Mutations at the active-site face of a glutaredoxin family protein

The most distinctive feature of this site is a cysteine, the first in a Cys-His-Leu-Cys motif. The target is a glutaredoxin family protein from Marinomonas, and glutaredoxins use such cysteines in thiol-disulfide chemistry.

Target sequence: MNKVVILYGTLGCHLCDIAKQEVVNVTKNRVIIESVDIADDLYLFEKYGTKIPVLEIYGTFLFWPFTSDQVDQALDNAAQVVNKPNRRYLR

The cysteine is target Cys13. Around it lie Thr10, Leu11 and Gly12, the loop from Gly49 to Pro53, and a helical stretch in which Ala39, Leu42 and Phe45 offer greasy surface while Asp37, just before it, Asp40 and Glu46 bring negative charge. The binder is a 74-residue minibinder of three helices.

Starting design: SSEDRREVIRFLLRVMMEARERGIKSAEDIYRLAKENFEEFKEKKGSDSEELEELFEELMERVLYFIESDEEEQ

In silico complex, binder last:
Amino acid sequence: MNKVVILYGTLGCHLCDIAKQEVVNVTKNRVIIESVDIADDLYLFEKYGTKIPVLEIYGTFLFWPFTSDQVDQALDNAAQVVNKPNRRYLR
Amino acid sequence: SSEDRREVIRFLLRVMMEARERGIKSAEDIYRLAKENFEEFKEKKGSDSEELEELFEELMERVLYFIESDEEEQ
């Protein structure tokens, strides 16, 4: 079970560290958490700079503060979507 | 340089996180906090401060736009 979720943040972000621990607590070893430093991308900085930490679960975005129930629901929805490969991609 | 831009972006992100931790929410107060911290940042960089100042003002304008949008939701 190597579901990948993306946590948008930056180095030295205390809220990002708290959010990561919350995600780890909820998901245990069910997911791989990929950290993205938004300082590396001007678009991400503009979009999420005042909102980090932001959690992306297969196209669903959760903005801090988010709850374990919201994370679980997003993961459950992603399990259904992964079996339907015809998703439209937005850039 | 693109490396300077990334460093100023990271600096601004740290300022916004500090403002959030301290309960500082107004665009004016966030700009003031950023400007105060930017002088120390320029000293530590030791590079061309004119380029850094231009980057700071450009990137700060982008940040203030999103901060003002969030203030309307309060």

Helix 1 of the binder supplies most of the contacts and helix 3 the rest. Structures and outcomes alike are computed, not measured: each effect is read by comparing the interface scores a structure prediction model gives to two designs. The starting design is the first working design, and a new design takes its place only if it is predicted to be better.

1. The first design carries p.Ile9Phe in helix 1 and p.Asp70Ser in helix 3. In the working design, binder Ile9 lies against target Ala39 and Phe45, while binder Asp70 only grazes target Lys51. The pair is predicted to be strongly deleterious, and the working design stays. The model no longer places the binder with confidence, so no new contacts can be read. Phenylalanine may be too bulky for the space Ile9 fills, but the two mutations are not separated.

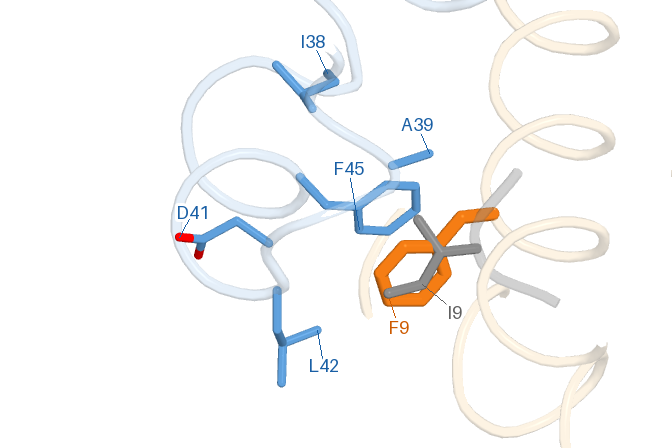
Close-up of p.Ile9Phe near target Ile38, Ala39, Leu42 and Phe45, with the old side chain gray, the new one orange and the target blue. Each close-up shows one of several predicted models, with close polar atoms joined by dashes; only those that persist from model to model count as bonds in the text.

2. Four mutations come together: p.Met16Ala, p.Met17Ser and p.Arg20Trp in helix 1, and p.Arg62Glu in helix 3. Met16 touches target Phe45 and Gly49; Met17 touches Thr10 and Cys13; Arg20 lies on Leu15 and hydrogen-bonds to the backbone of Ile52; Arg62 rests on Leu42 and pairs with Glu46. Predicted binding is far weaker, so the working design is kept. Again the pose is too uncertain to interpret. Placing a glutamate opposite target Glu46 probably sets like charges against each other, though any of the four could contribute.

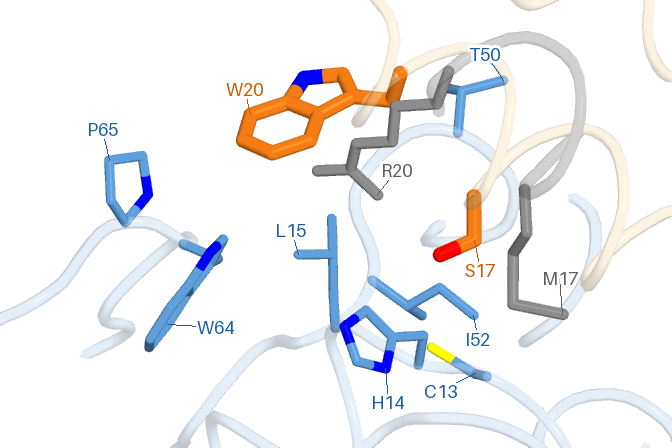
Close-up of p.Arg20Trp and p.Met17Ser near target Cys13, His14, Leu15, Ile52 and Trp64.

3. Two greasy residues of helix 1 change to another: p.Ile9Met and p.Leu12Met. Ile9 sits against target Ala39 and Phe45, and Leu12 against Phe45. The predicted effect is neutral, and the working design is unchanged. Met9 keeps both contacts and adds Leu42, while Met12 stays on Phe45. Methionine is also nonpolar, which likely explains why the exchange is tolerated.

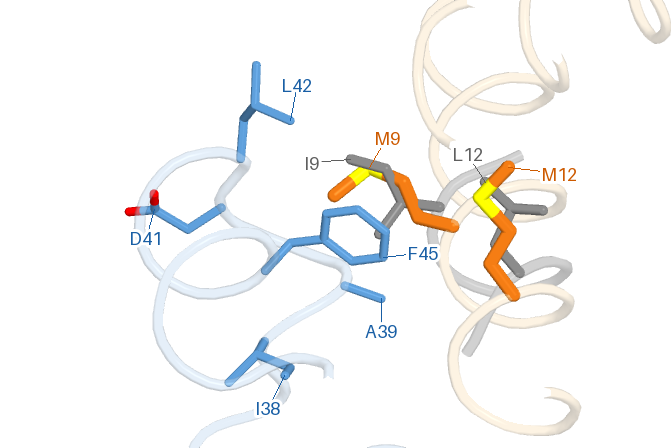
Close-up of p.Ile9Met and p.Leu12Met near target Ile38, Ala39, Leu42 and Phe45.

4. Here p.Arg6Tyr and p.Arg10Gln remove two positive charges from helix 1. Arg6 forms a salt bridge with target Asp40; Arg10 forms one with Asp37 and lies against Ala39. The design ranks about level with the working design, which is not replaced. Tyr6 now hydrogen-bonds to Asp37 and touches Ala39 and Asp40, and Gln10 hydrogen-bonds to Thr10 and to the backbone of Leu11. These polar contacts may offset the lost salt bridges.

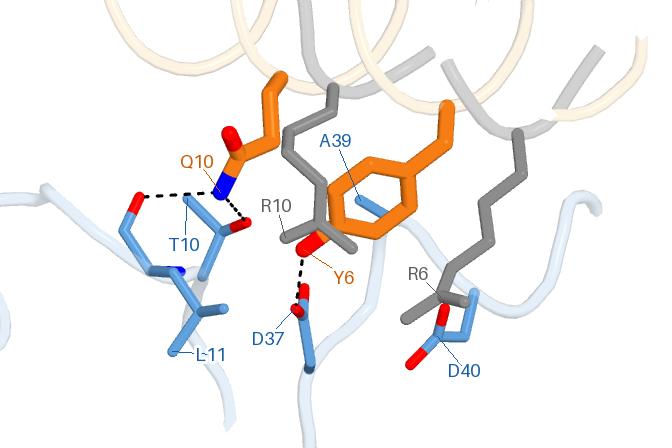
Close-up of p.Arg6Tyr and p.Arg10Gln near target Thr10, Leu11, Asp37, Ala39 and Asp40.

5. This design combines p.Leu13Phe with p.Arg20Tyr, both in helix 1. Leu13 is the most buried-looking contact, touching target Thr10, Ile38, Ala39, Phe45 and Gly49; Arg20 lies on Leu15 and hydrogen-bonds to the backbone of Ile52. By the score the result is far inferior, and the working design remains. No reliable pose emerges. A larger ring at position 13 may not fit among so many neighbors, but the change at Arg20 could matter as much.

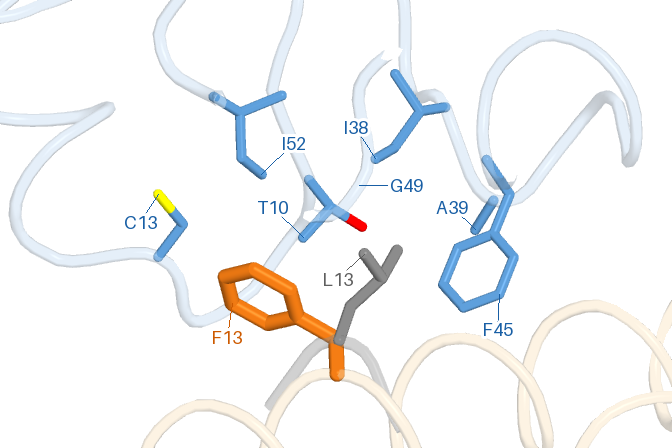
Close-up of p.Leu13Phe near target Thr10, Ile38, Ala39, Phe45 and Gly49.

6. The mutations are p.Arg5Glu and p.Met16Ile, in helix 1. Arg5 comes only marginally near target Leu42, whereas Met16 lies against Phe45 and Gly49. Together they are predicted to be beneficial, and this becomes the working design. Glu5 is as peripheral as Arg5 was, and Ile16 now rests on Thr50. The more compact side chain may suit the loop better, although the contacts alone do not settle it.

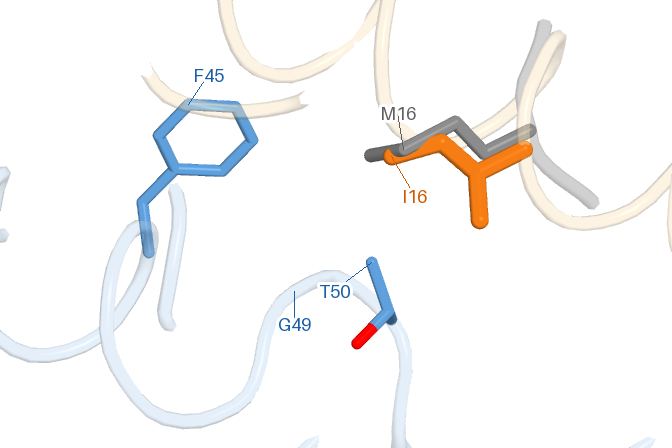
Close-up of p.Met16Ile near target Phe45, Gly49 and Thr50.

7. Next come p.Met17Ser in helix 1 and p.Leu59His in helix 3. Met17 touches target Cys13 and Ile52; Leu59 touches Phe45. Predicted binding is stronger, and the design is carried forward. Ser17 makes only marginal contact with Cys13, His14 and Leu15, while His59 keeps Phe45. Nearby, Leu13 gains Ile52, Arg14 gains Gly12 and Arg20 gains Leu15, though Leu12 leaves Phe45. A smaller residue at 17 may let its neighbors sit closer, but the share of each mutation is unknown.

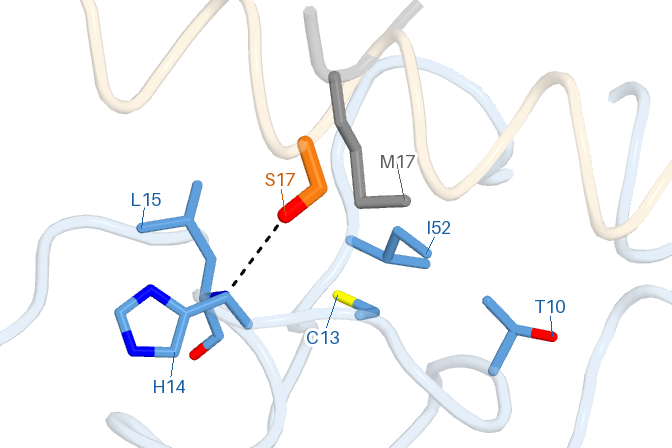
Close-up of p.Met17Ser near target Thr10, Cys13, His14, Leu15 and Ile52.

8. Two helix 3 mutations follow, p.Phe66Trp and p.Glu72Ala. Phe66 lies against target Glu46; Glu72 has no steady contact with the target. The design ranks better and becomes the working design. Trp66 reaches Phe45, Glu46 and Thr50, while Ala72 still touches nothing, and Arg62 loses its salt bridge with Glu46. The larger aromatic surface of tryptophan is the likelier source of the gain, though this design does not isolate it.

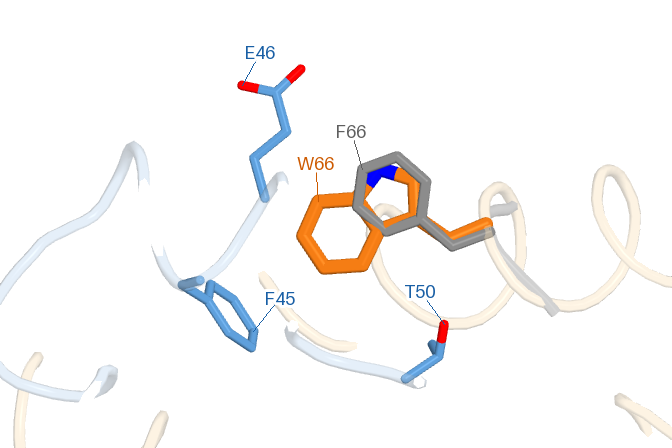
Close-up of p.Phe66Trp near target Phe45, Glu46 and Thr50.

9. Both mutations keep their charge: p.Glu21Asp in helix 1 and p.Arg62Lys in helix 3. Glu21 hydrogen-bonds to target His14 and also lies against Leu15; Arg62 now has no steady contact. The predicted effect is neutral, and the working design stands. Asp21 keeps Leu15 but not His14, and Lys62 remains free. The shorter acid probably falls short of the histidine, at little predicted cost.

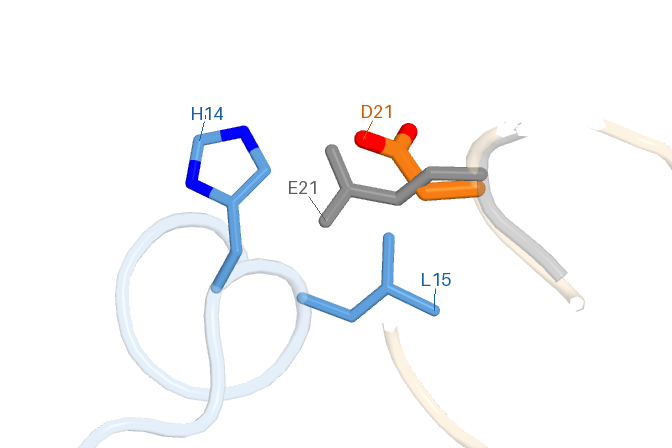
Close-up of p.Glu21Asp near target His14 and Leu15.

10. This design joins p.Ser17Gln in helix 1 to p.Asp70Ser in helix 3. Ser17 sits at the margin of target Cys13, His14 and Leu15. Asp70 now hydrogen-bonds to Thr50 and forms a salt bridge with Lys51. Predicted binding is far weaker, and the mutations are not kept. Gln17 lies on Cys13, but Ser70 touches nothing, Arg20 loses its bond to the backbone of Lys51, and Glu21 loses His14. Losing the charge opposite Lys51 is one plausible cause; crowding by Gln17 is another.

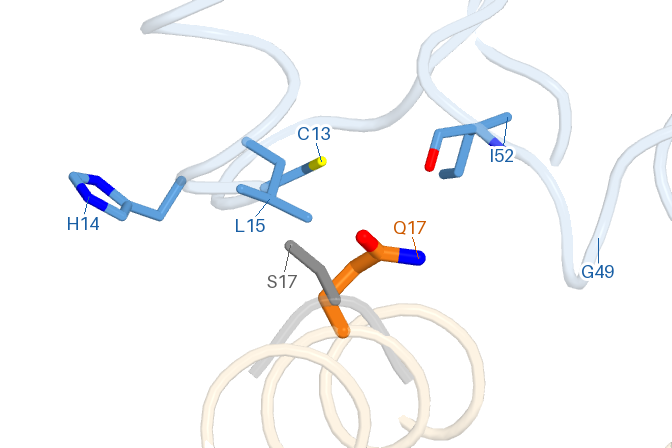
Close-up of p.Ser17Gln near target Cys13, His14, Leu15, Gly49 and Ile52.

11. Four mutations are made: p.Glu40Asp in helix 2, and p.Glu51Val, p.Leu64Met and p.Trp66Phe in helix 3. The first three residues have no steady target contact; Trp66 touches target Phe45, Glu46 and Thr50. The design is inferior by the score, so the working design holds. Phe66 retains only Glu46, even as Arg62 regains its salt bridge with that residue. The smaller ring probably covers less of the site, but the other three changes cannot be excluded.

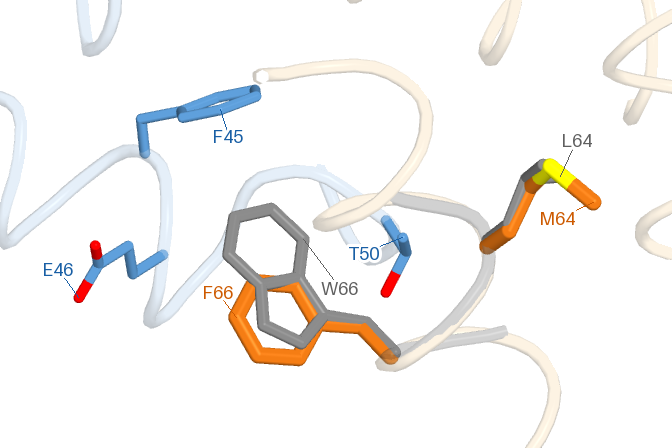
Close-up of p.Trp66Phe and p.Leu64Met near target Phe45, Glu46 and Thr50.

12. In helix 1, p.Leu13Tyr is paired with p.Ile16Lys. Leu13 touches target Thr10, Ile38, Ala39, Phe45, Gly49 and Ile52, and Ile16 skims Gly49 and Thr50. The predicted effect is strongly negative, and the working design is retained. The complex cannot be placed with confidence. Tyrosine brings both bulk and a polar group into greasy surroundings, a likely but unisolated cause.

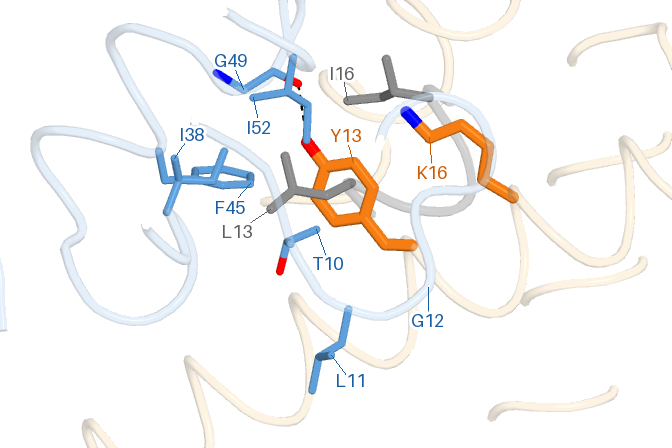
Close-up of p.Leu13Tyr and p.Ile16Lys near target Thr10, Ile38, Phe45, Gly49 and Ile52.

13. The mutations are p.Arg6Tyr, p.Arg14Asn and p.Ile16Gln in helix 1, with p.Trp66Asn in helix 3. Arg6 pairs with target Asp40; Arg14 hydrogen-bonds to the backbone of Leu11 and lies on Gly12; Ile16 skims Gly49 and Thr50; Trp66 covers Phe45, Glu46 and Thr50. The design ranks worse and is set aside. Tyr6 contacts Asp37, Ala39 and Asp40, Asn14 bonds to the backbone of Leu11 and Cys13, and Gln16 to that of Gly49. Asn66, however, is left at the edge of Glu46 and Thr50, and unchanged Arg10 loses Thr10, Asp37 and Ala39. The loss of aromatic surface at 66 may weigh most, but four changes are entangled.

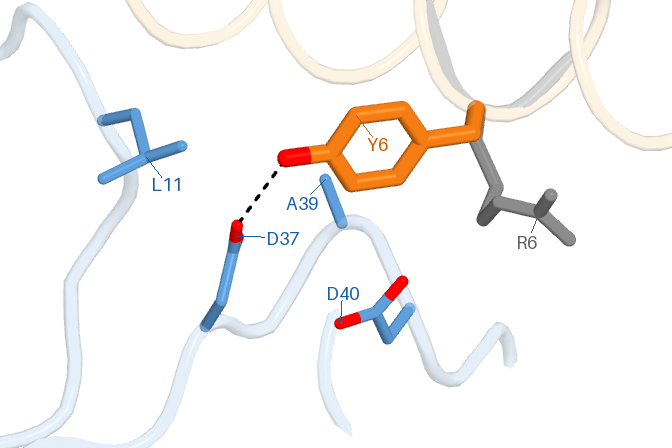
Close-up of p.Arg6Tyr near target Leu11, Asp37, Ala39 and Asp40.

14. Now p.Leu13Phe in helix 1 is combined with p.Ile67Ala in helix 3. Leu13 has the same six target neighbors as before, and Ile67 meets only the fringe of Thr50. The combination is predicted to be highly deleterious; the working design does not change. No dependable contacts can be listed. Since Ile67 contributes little contact, the bulk of Phe13 is the stronger suspect.

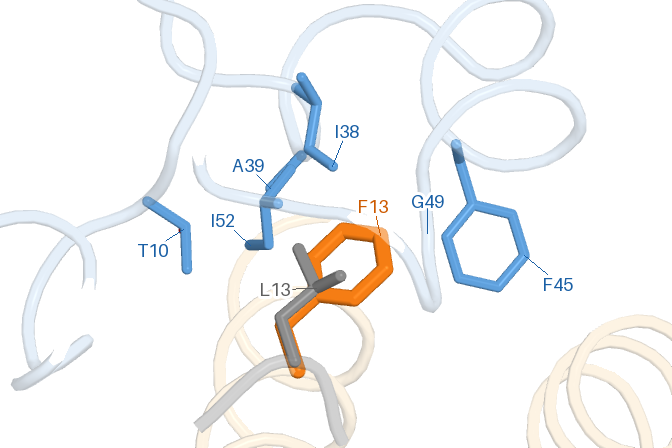
Close-up of p.Leu13Phe near target Thr10, Ile38, Ala39, Phe45, Gly49 and Ile52.

15. Helix 1 receives p.Glu5Pro and p.Arg20Glu. Glu5 is marginal to target Leu42. Arg20 lies on Leu15 and Lys51 and hydrogen-bonds to the backbone of Lys51, Ile52 and Trp64. Predicted binding is weaker, and the working design stays in place. Pro5 touches nothing, and Glu20 keeps only Leu15. The loss of Arg20's hydrogen bonds offers a reason, though proline can also disturb a helix.

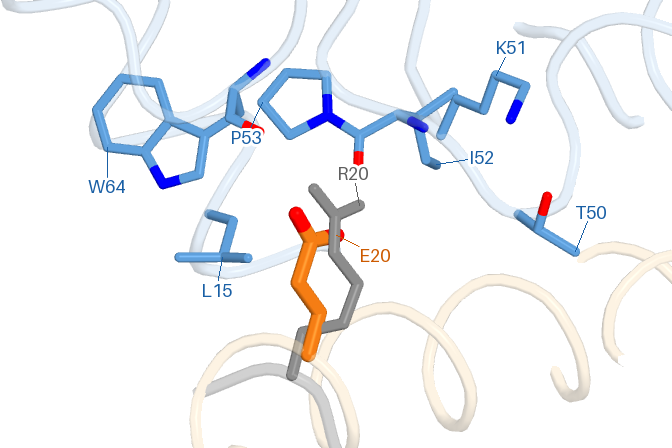
Close-up of p.Arg20Glu near target Leu15, Lys51, Ile52 and Trp64.

16. Here p.Ser17Ile in helix 1 meets p.Val63Ser in helix 3. Ser17 is marginal to target Cys13, His14 and Leu15; Val63 lies against Phe45. The design ranks far worse and is not adopted. Ile17 gains firm contact with Cys13, Leu15 and Ile52, but Ser63 is only loosely near Phe45, Glu21 loses His14, and Trp66 loses Thr50. Added greasy contact at 17 evidently does not make up for the rest; serine's polarity beside Phe45 may be part of the cause.

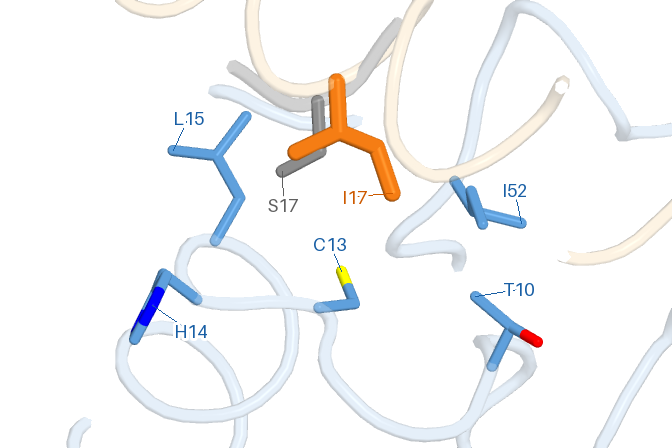
Close-up of p.Ser17Ile near target Thr10, Cys13, His14, Leu15 and Ile52.

17. Two helix 1 arginines become aromatic: p.Arg10Phe and p.Arg20Trp. Arg10 hydrogen-bonds to target Thr10, lies on Ala39 and forms salt bridges with Asp37 and Asp40; Arg20 bonds to the backbone of Lys51, Ile52 and Trp64. The pair is far inferior by the score, leaving the working design as it is. The model offers no trustworthy pose. Phenylalanine cannot answer the two aspartates' charge, a probable factor alongside the loss of Arg20.

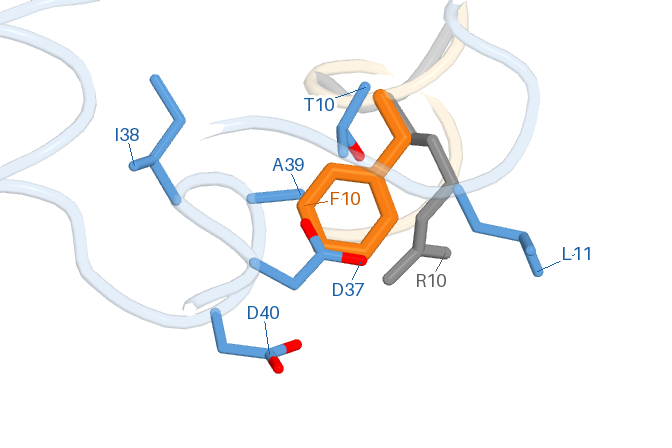
Close-up of p.Arg10Phe, laid onto the earlier design's pose, near target Thr10, Asp37, Ala39 and Asp40.

18. The next design has p.Arg10Ala and p.Leu13Phe, again in helix 1. Arg10 holds target Asp37 and Asp40, and Leu13 sits among Thr10, Ile38, Ala39, Phe45, Gly49 and Ile52. Predicted binding drops sharply, and the working design is kept. The new contacts are unreadable. Alanine removes the charge and phenylalanine adds bulk, and either could be responsible.

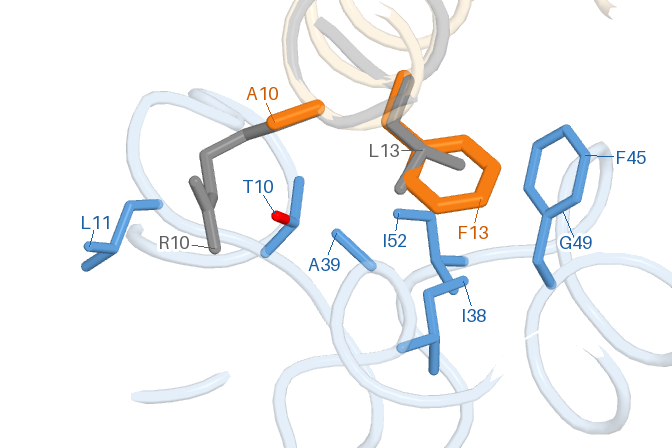
Close-up of p.Leu13Phe and p.Arg10Ala near target Thr10, Ile38, Ala39, Phe45 and Gly49.

19. Four mutations fall away from the target: p.Ile30Val and p.Lys45Tyr in helix 2, and p.Ser49Glu and p.Glu71Asn in helix 3. None of the original residues has a steady target contact. The design is predicted to be beneficial and becomes the working design. None of the new residues touches the target either, so the contacts do not explain the gain.

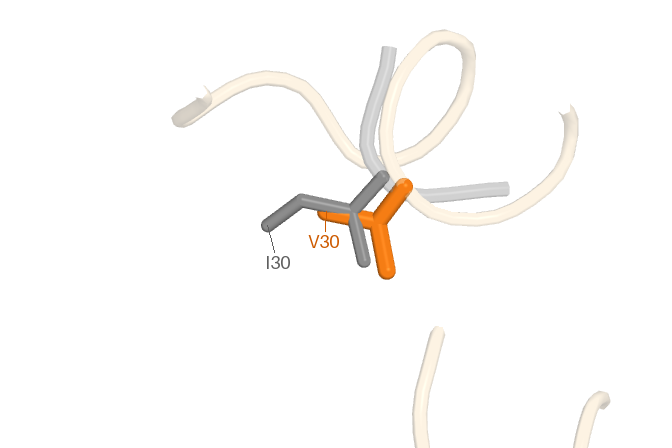
Close-up of p.Ile30Val, with no target residue close enough to be drawn.

This last design is the best overall, and its predicted binding is far stronger than that of the starting design.

Final design: SSEDEREVIRFLLRVISEARERGIKSAEDVYRLAKENFEEFKEKYGSDEEELEELFEEHMERVLYWIESDNAEQ

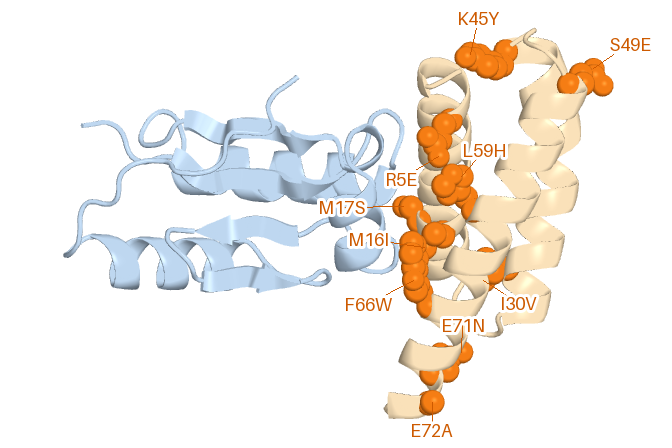
The whole final complex, target pale blue and binder pale orange, with side chains that differ from the start as orange spheres.

What this target wants, as far as the predictions favor anything, is a helix 1 with a greasy center and charged flanks. Position 13 carries the center: leucine sits among six target residues, and every design with phenylalanine or tyrosine there fares far worse, though always with a second mutation. Position 9 also favors a nonpolar side chain; methionine is tolerated, while phenylalanine appears in a failed pair.

At the flanks, Arg6 and Arg10 answer target Asp37 and Asp40. Polar replacements can hold level, as tyrosine and glutamine do together, but phenylalanine or alanine at 10 occurs only in much weaker designs. Arg20 reaches the backbone of the target loop, and no design that replaces it is predicted to improve.

Near the cysteine, small is the safer choice: serine at 17 belongs to the best design, while glutamine and isoleucine come with large losses. At 16, isoleucine is favored over the alanine, lysine and glutamine seen in weaker combinations.

On helix 3, position 66 favors a broad aromatic, tryptophan, over target Phe45, Glu46 and Thr50. Val63 supports it on Phe45, and Asp70 pairs with target Lys51; replacing either coincides with a large predicted loss. The things to avoid are extra bulk at 13, lost positive charge without a polar substitute at 10, and lost negative charge at 70. Because nearly all of these mutations were made in company, each lesson is a tendency worth testing singly.